Substitutions in a Minibinder Against a YwqK Family Antitoxin

The target was a toxin-antitoxin system YwqK family antitoxin from Mucilaginibacter.

Target sequence: MGLIVTYDDVQQRGTDSGGGIIYYYKGFPLTGMIRETVDGIVVGESEFTDGHIGGVQRLFYSSGQIEEEYTIWFNKLEGTFTEWDKNGNVTSQTYWKNGVQIG

Starting binder sequence: MKMEKYEKEYEVDGVKYKLESFLIIYKPDDSDDPDDFLFNFNIKRLFVDGKRMPELLSNAGVLFVISKNLEDAEIELKKKVEKIHEYLKENQ

The two are predicted to dock like this:
């Protein structure tokens, strides 16, 4: 289980060439997951690596049911992009390599 | 720090765009001004004429807009939508 933090736990230190915010945690570039909440409800999770967005990204319905899950590296989709409905049924699943859909 | 869901619709040349983002409002770490807040739009989803367009996250969708002024940040969001529109016209 890797590090999980919220936006209140991190400090921003500029932007990268893709326009993303670079985050630090306790003086070091963040490697870990930012759990995103609205009014106490988890609505998303965003993985960072060495301060940059990179890794697994998730969106959730307010019920806690996962809505979307995908992976990005170097600002490009990599692997499976999955969507679910509110009942937990997969409604779309596509496959990506280096930002290009291959399935 | 305060986070809100934010969505905005745009129309460019008859094409409808919808951006869904998390708006993060926070005080900068290095500011002495008590009224100094940043509006950070973390763009999560893009729809083009109602269609979820995940490939545009790869080109434009991992975009953050930071401004001390919400109106200026919204202008910048519109400029990014216009850039996406030009990309789609060129890469139909």
């Amino acid at each position: 289980m890797g590090l999980i933090v919220t936006y209140d736990d991190v400090q921003q230190r500029g932007t990268d060439s893709g326009g993303g915010i670079i985050y630090y945690y306790k003086g070091f570039p963040l490697t870990g997951m930012i759990r995103e909440t609205v009014d106490g409800i988890v609505v998303g999770e965003s993985e960072f690596t060495d301060g940059h967005i990179g890794g697994v990204q998730r969106l959730f319905y307010s019920s806690g049911q996962i809505e979307e899950e995908y992976t990005i590296w170097f600002n490009k989709l990599e692997g499976t992009f999955t969507e679910w409905d509110k009942n937990g049924n997969v409604t779309s699943q596509t496959y990506w390599k280096n930002g290009v859909q291959i399935g | 720090m305060k986070m809100e869901k934010y969505e905005k619709e745009y129309e460019v040349d008859g094409v409808k765009y919808k951006l869904e983002s998390f708006l993060i409002i926070y005080k900068p770490d290095d500011s002495d001004d008590p009224d100094d807040f940043l509006f950070n739009f973390n763009i999560k989803r893009l729809f083009v004429d109602g269609k979820r367009m995940p490939e545009l996250l790869s080109n434009a969708g991992v975009l953050f807009v930071i401004s001390k002024n919400l109106e200026d940040a919204e202008i910048e969001l519109k400029k990014k939508v216009e850039k996406i529109h030009e990309y789609l016209k060129e890469n139909q």

All structures and binding outcomes described here were predicted computationally rather than measured.

(1) The first design carried R45E in the binder's third strand, where the arginine lay against target L59 and formed salt bridges with E67 and E68. It was predicted to bind far more weakly than the starting design. No reliable pose was obtained, probably because the substitution removed the salt bridges and set a negative charge beside the target's glutamates.

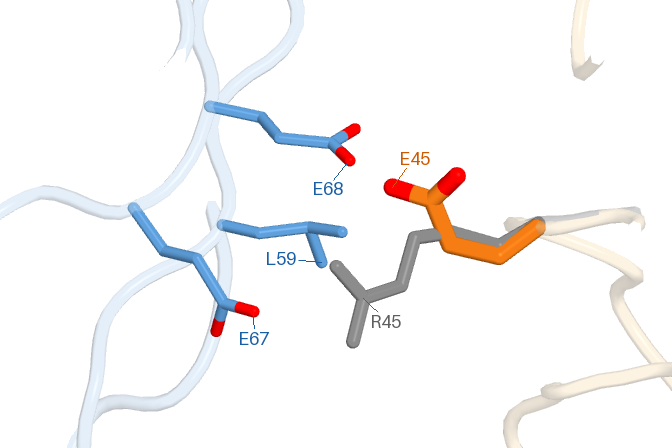
R45E, with the variant laid onto the earlier pose, showing the old side chain in gray, the new one in orange and target L59, E67 and E68 in blue. In every panel, a dashed line is a polar contact in that particular model; only those that persist from model to model count as bonds in the text.

(2) N42Y, on the same strand, replaced an asparagine that was hydrogen-bonded to target Y7. Predicted binding was essentially unchanged, and the starting design remained the running best. The tyrosine hydrogen-bonded to target S46 and Q57 and rested against I53, so the new interactions may simply have offset the lost one.

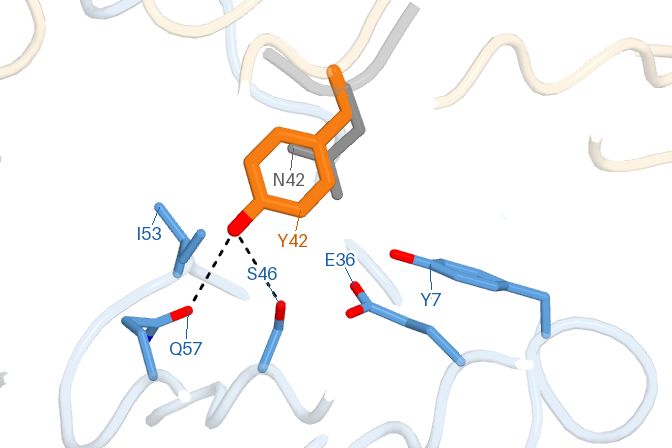
N42Y among target Y7, E36, S46, I53 and Q57.

(3) I24L + S58Q altered a second-strand isoleucine that contacted target Y7 and a first-helix serine that hydrogen-bonded to the backbone of target L77. The pair was predicted to improve binding and became the running best. Binder L24 kept the Y7 contact, Q58 bonded to the backbones of both target L77 and G99, and binder P54 also met L77. Glutamine's longer reach was a plausible cause, although this design alone could not separate the substitutions.

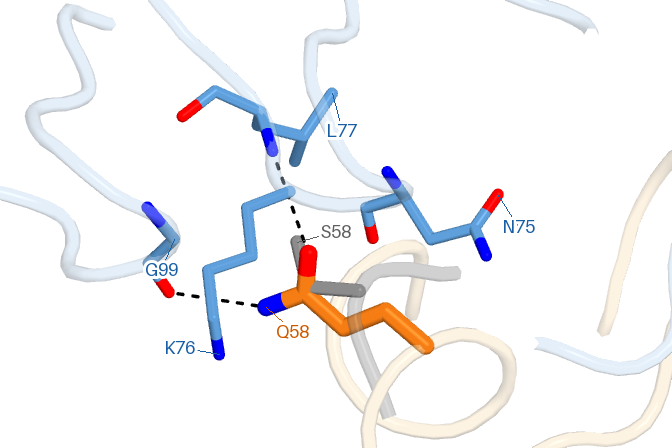
S58Q beside target N75, K76, L77 and G99.

(4) L24S put a small polar residue in place of the leucine lying against target Y7. The result was a predicted loss. Serine made no lasting contact with the target, and binder F64 lost its contacts with target G19 and G20. The aromatic ring of Y7 appeared to need a larger, nonpolar partner.

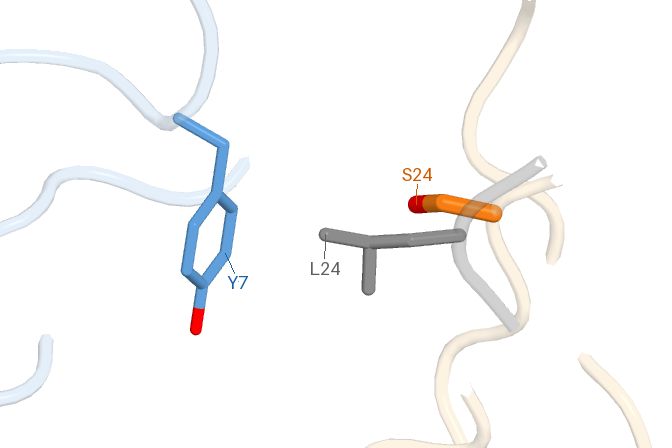
L24S next to target Y7.

(5) R52D + G61Y changed two binder loop residues, an arginine that formed a salt bridge with target E68 and a glycine that only grazed target G18. Predicted binding was greatly reduced, and the binder could not be placed with confidence. Aspartate may have been repelled by E68, or tyrosine may have been too bulky for the glycine's site; the two effects could not be distinguished.

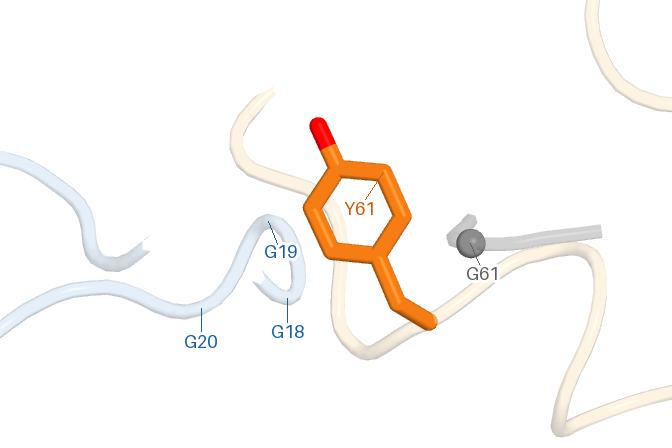
G61Y, with the variant laid onto the earlier pose, near target G18, G19 and G20.

(6) Q58S restored serine where the binder's glutamine had bonded to the backbones of target L77 and G99. This design was predicted to bind more weakly than the running best. Serine only brushed target K76 and N75, and contacts shifted elsewhere in the interface. Because L24 was retained, the comparison isolated a benefit of Q58, probably its ability to reach the target's loops.

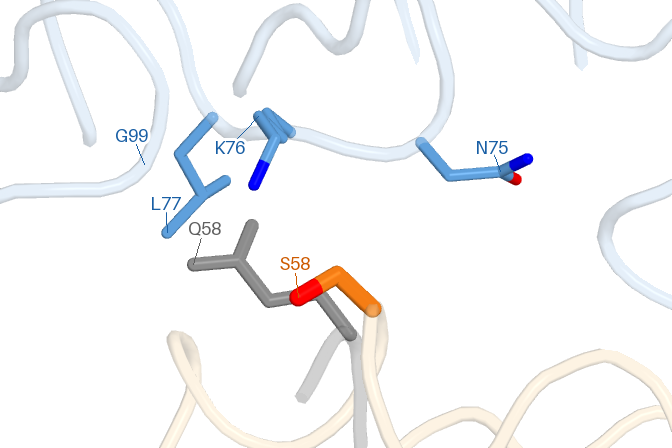
Q58S with target N75, K76, L77 and G99.

(7) E4D + F64Y combined a substitution in the first strand, where glutamate scarcely reached target V38, with one in the fourth, where phenylalanine covered target T15, G19, G20 and I21. Together they were predicted to impair binding. D4 remained marginal, while Y64 kept only a faint contact with I21. The added hydroxyl may have fitted poorly on that closely packed surface, though E4D could have contributed.

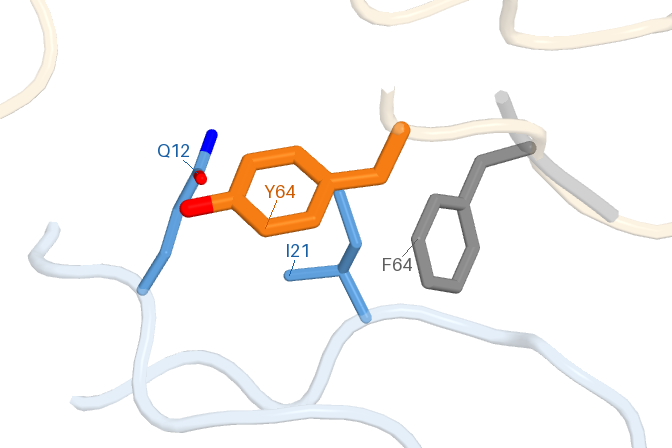
F64Y, with the old binder laid onto the new pose, near target Q12 and I21.

(8) L24G removed the leucine side chain that rested on target Y7. A large predicted loss followed. Glycine held no stable contact, and binder M1, M3 and K5 lost their contacts with target Y7, T37 and V43, respectively. The greater cost relative to serine suggested that glycine, a poor strand former, loosened the binder's sheet as well as removing nonpolar surface.

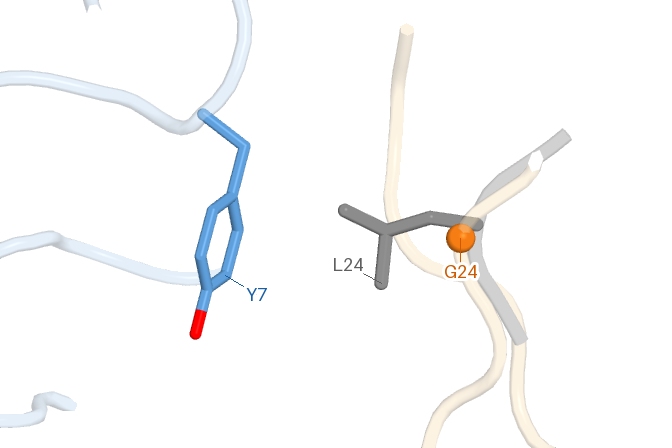
L24G beside target Y7.

(9) N40I replaced a third-strand asparagine that made only glancing contact with target Q12, I21 and Y23. Predicted binding stayed about the same, and the substitution was not kept. Isoleucine settled against target I21 and binder M1 against target D8, but binder F64 lost target G19. These changes may have roughly balanced.

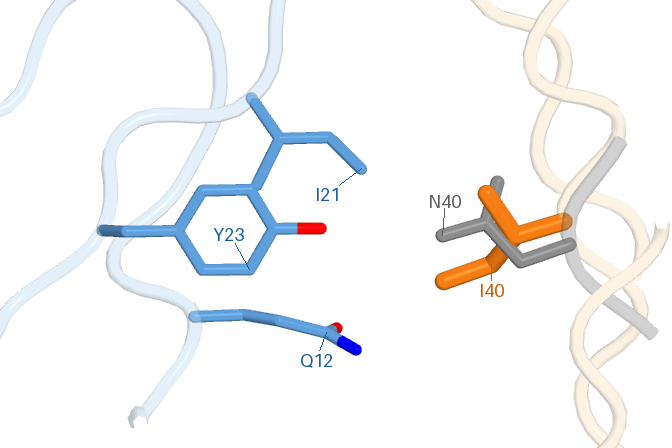
N40I among target Q12, I21 and Y23.

(10) N40Q lengthened the same asparagine, at the fringe of target Q12, I21 and Y23, by one methylene group. The design was predicted to bind more tightly and became the running best. Glutamine formed a hydrogen bond with target Q12, although binder M3 parted from target T37 and binder P54 from target W96. The site seemed to reward length and polarity together, since asparagine was shorter and isoleucine's side chain could not hydrogen-bond.

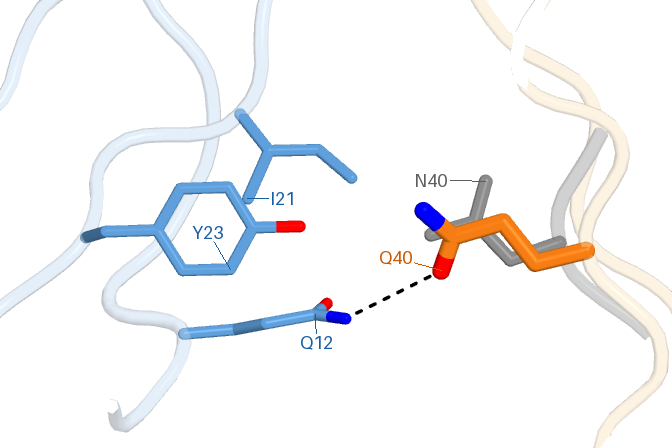
N40Q among target Q12, I21 and Y23.

(11) L63G removed a binder loop side chain that lightly touched target G19 and N75. There was no appreciable predicted change, so leucine stayed. Glycine made no persistent contact, while binder P54 regained target W96. The leucine apparently contributed little in this setting.

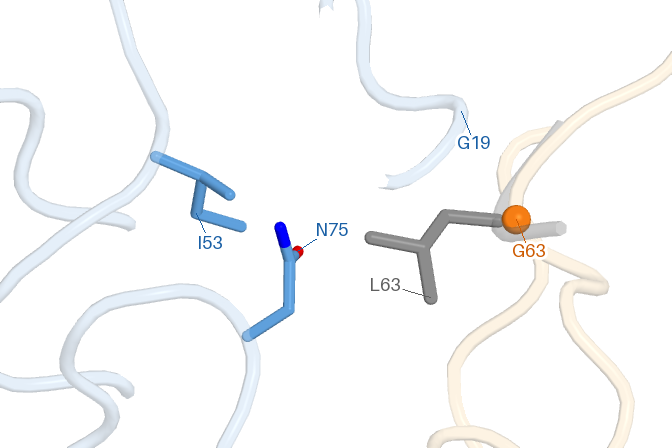
L63G with target G19, I53 and N75.

(12) E55G replaced a binder loop glutamate that lay against target W96. It brought a predicted gain and was carried forward. Glycine itself only skimmed target L77, but binder P54 now met target W96, binder Q58 met target I72, and binder N59 hydrogen-bonded to the backbone of target G99. Removing the side chain, or freeing the backbone, probably let these neighbors settle closer.

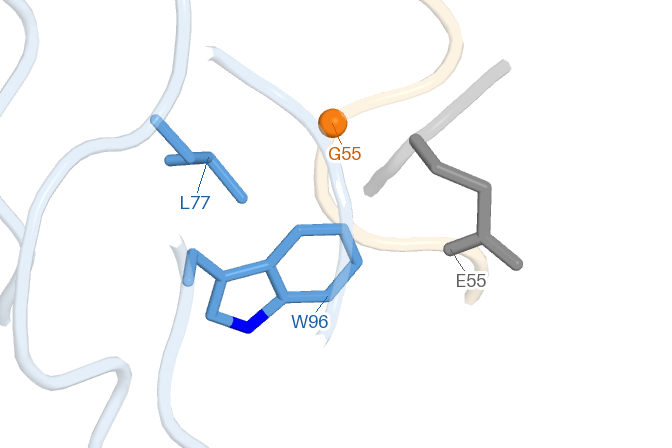
E55G near target L77 and W96.

(13) P54W + L63R altered two loop residues of the new running best, in which the proline rested on target F81 and W96 and the leucine on target G19. The design was predicted to bind far more weakly. Tryptophan contacted target L77 and F81 but not W96, and arginine hydrogen-bonded to target N75. Binder Q58 and N59 lost their contacts with target I72 and G99, respectively. The bulky tryptophan may have displaced the adjoining helix, but its effect was not separated from the arginine's.

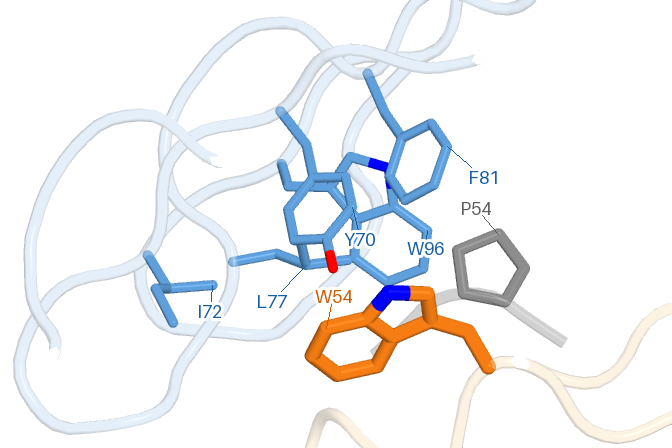
P54W among target Y70, I72, L77, F81 and W96.

(14) I66K substituted a fourth-strand isoleucine that had only marginal contact with target Q12. Predicted binding was sharply reduced, and no dependable pose emerged. So slight a contact did not explain the result. One possibility was that isoleucine supported the binder's own fold in a way that charged lysine could not.

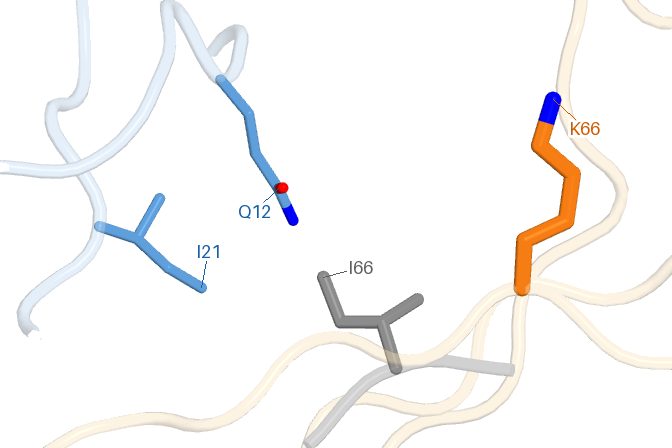
I66K, with the variant laid onto the earlier pose, near target Q12 and I21.

(15) G55M added a long nonpolar side chain where the binder's glycine just reached target L77. The substitution was predicted to impair binding. Methionine lay against L77, and the bond between binder N59 and target G99 disappeared. Both glutamate and methionine touched the target yet fared worse than glycine, suggesting that room or flexibility mattered more here than direct contact.

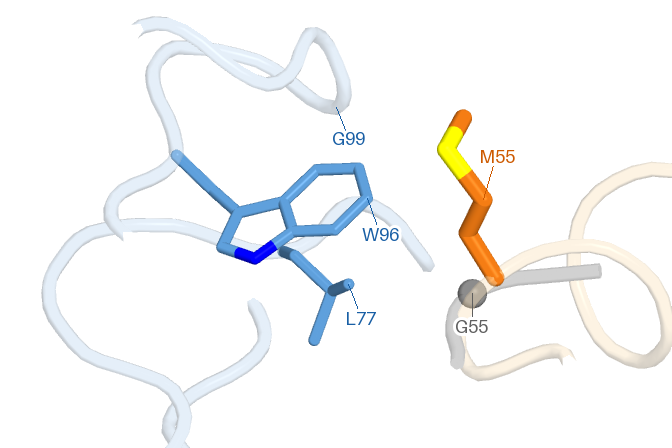
G55M beside target L77, W96 and G99.

(16) E4R reversed the charge of the first-strand residue at the edge of target V38. Predicted binding was effectively unchanged, and glutamate was retained. Arginine was equally peripheral. This tolerance made F64Y the likelier cause of the predicted loss in design 7, without proving it.

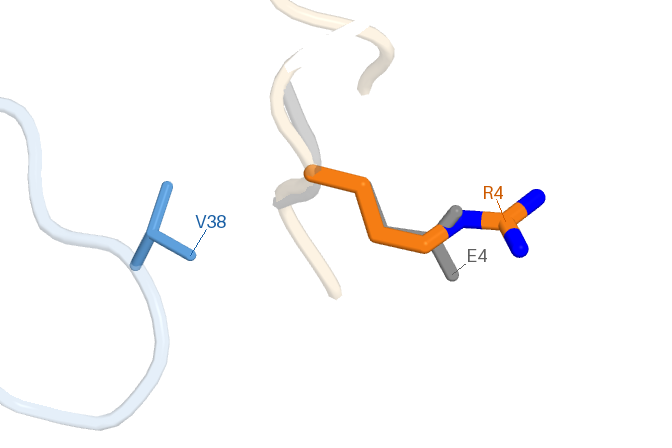
E4R next to target V38.

(17) L24I returned isoleucine to the position where leucine contacted target Y7. The design was predicted to bind about as tightly as the running best, which kept its leucine. Isoleucine made the same contact, so either branched nonpolar residue seemed adequate. Together with design 6, this pointed to S58Q as the source of the predicted gain in design 3.

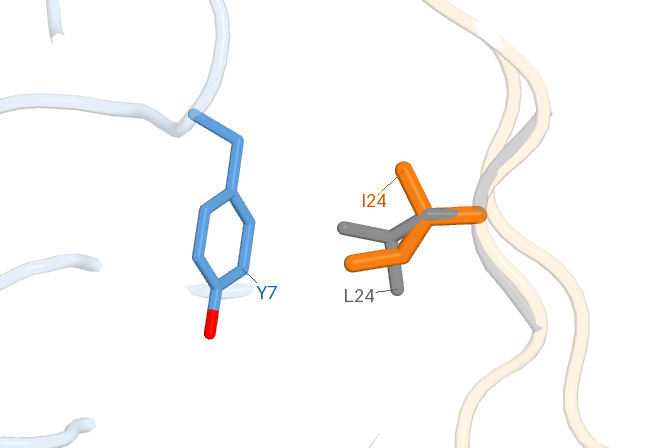
L24I against target Y7.

(18) N59M replaced the first-helix asparagine that hydrogen-bonded to the backbone of target G99. Neither a predicted gain nor a loss was evident, and the running best stood. Methionine only grazed target N75 and G99. The hydrogen bond therefore appeared dispensable, and was unlikely by itself to explain the outcomes at binder position 55.

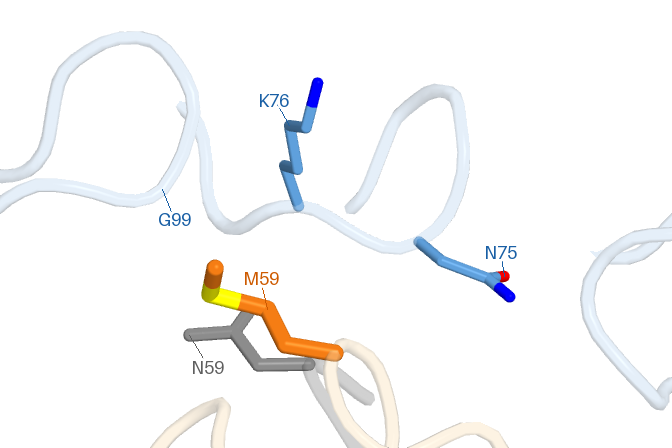
N59M near target N75, K76 and G99.

The best design overall was design 12, which carried I24L + N40Q + E55G + S58Q. It was predicted to bind far more tightly than the starting design, with a confidently modelled interface.

Final binder sequence: MKMEKYEKEYEVDGVKYKLESFLLIYKPDDSDDPDDFLFQFNIKRLFVDGKRMPGLLQNAGVLFVISKNLEDAEIELKKKVEKIHEYLKENQ

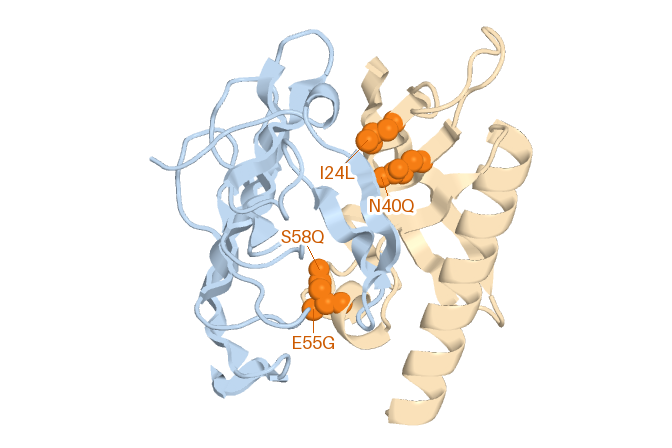
The whole final complex, with the target in pale blue, the binder in pale orange and the side chains that differ from the start as orange spheres.

Taken together, the predictions favored a binder that met the target's acidic strand residues with positive charge: K44 opposite target E36, R45 opposite E67 and E68, and R52 opposite E68. They also favored a branched nonpolar residue at position 24, against target Y7. The best design kept binder F22 on target E36, V43 and L59, binder P54 on target F81 and W96, and binder F64 on target T15 and I21, although none of these three was varied alone. Glutamine was preferred at binder position 40, where it hydrogen-bonded to target Q12, and at 58, where it first bonded to the target's loop backbone and in the final model lay against I72 and N75. Position 55 did best with glycine, whereas 4, 42, 59 and 63 tolerated the single substitutions tried.

The predictions disfavored an acidic residue at binder position 45, serine or glycine at 24, serine at 58, long side chains at 55 and lysine at 66. R52D + G61Y, E4D + F64Y and P54W + L63R were also disfavored, but that evidence applied only to the pairs.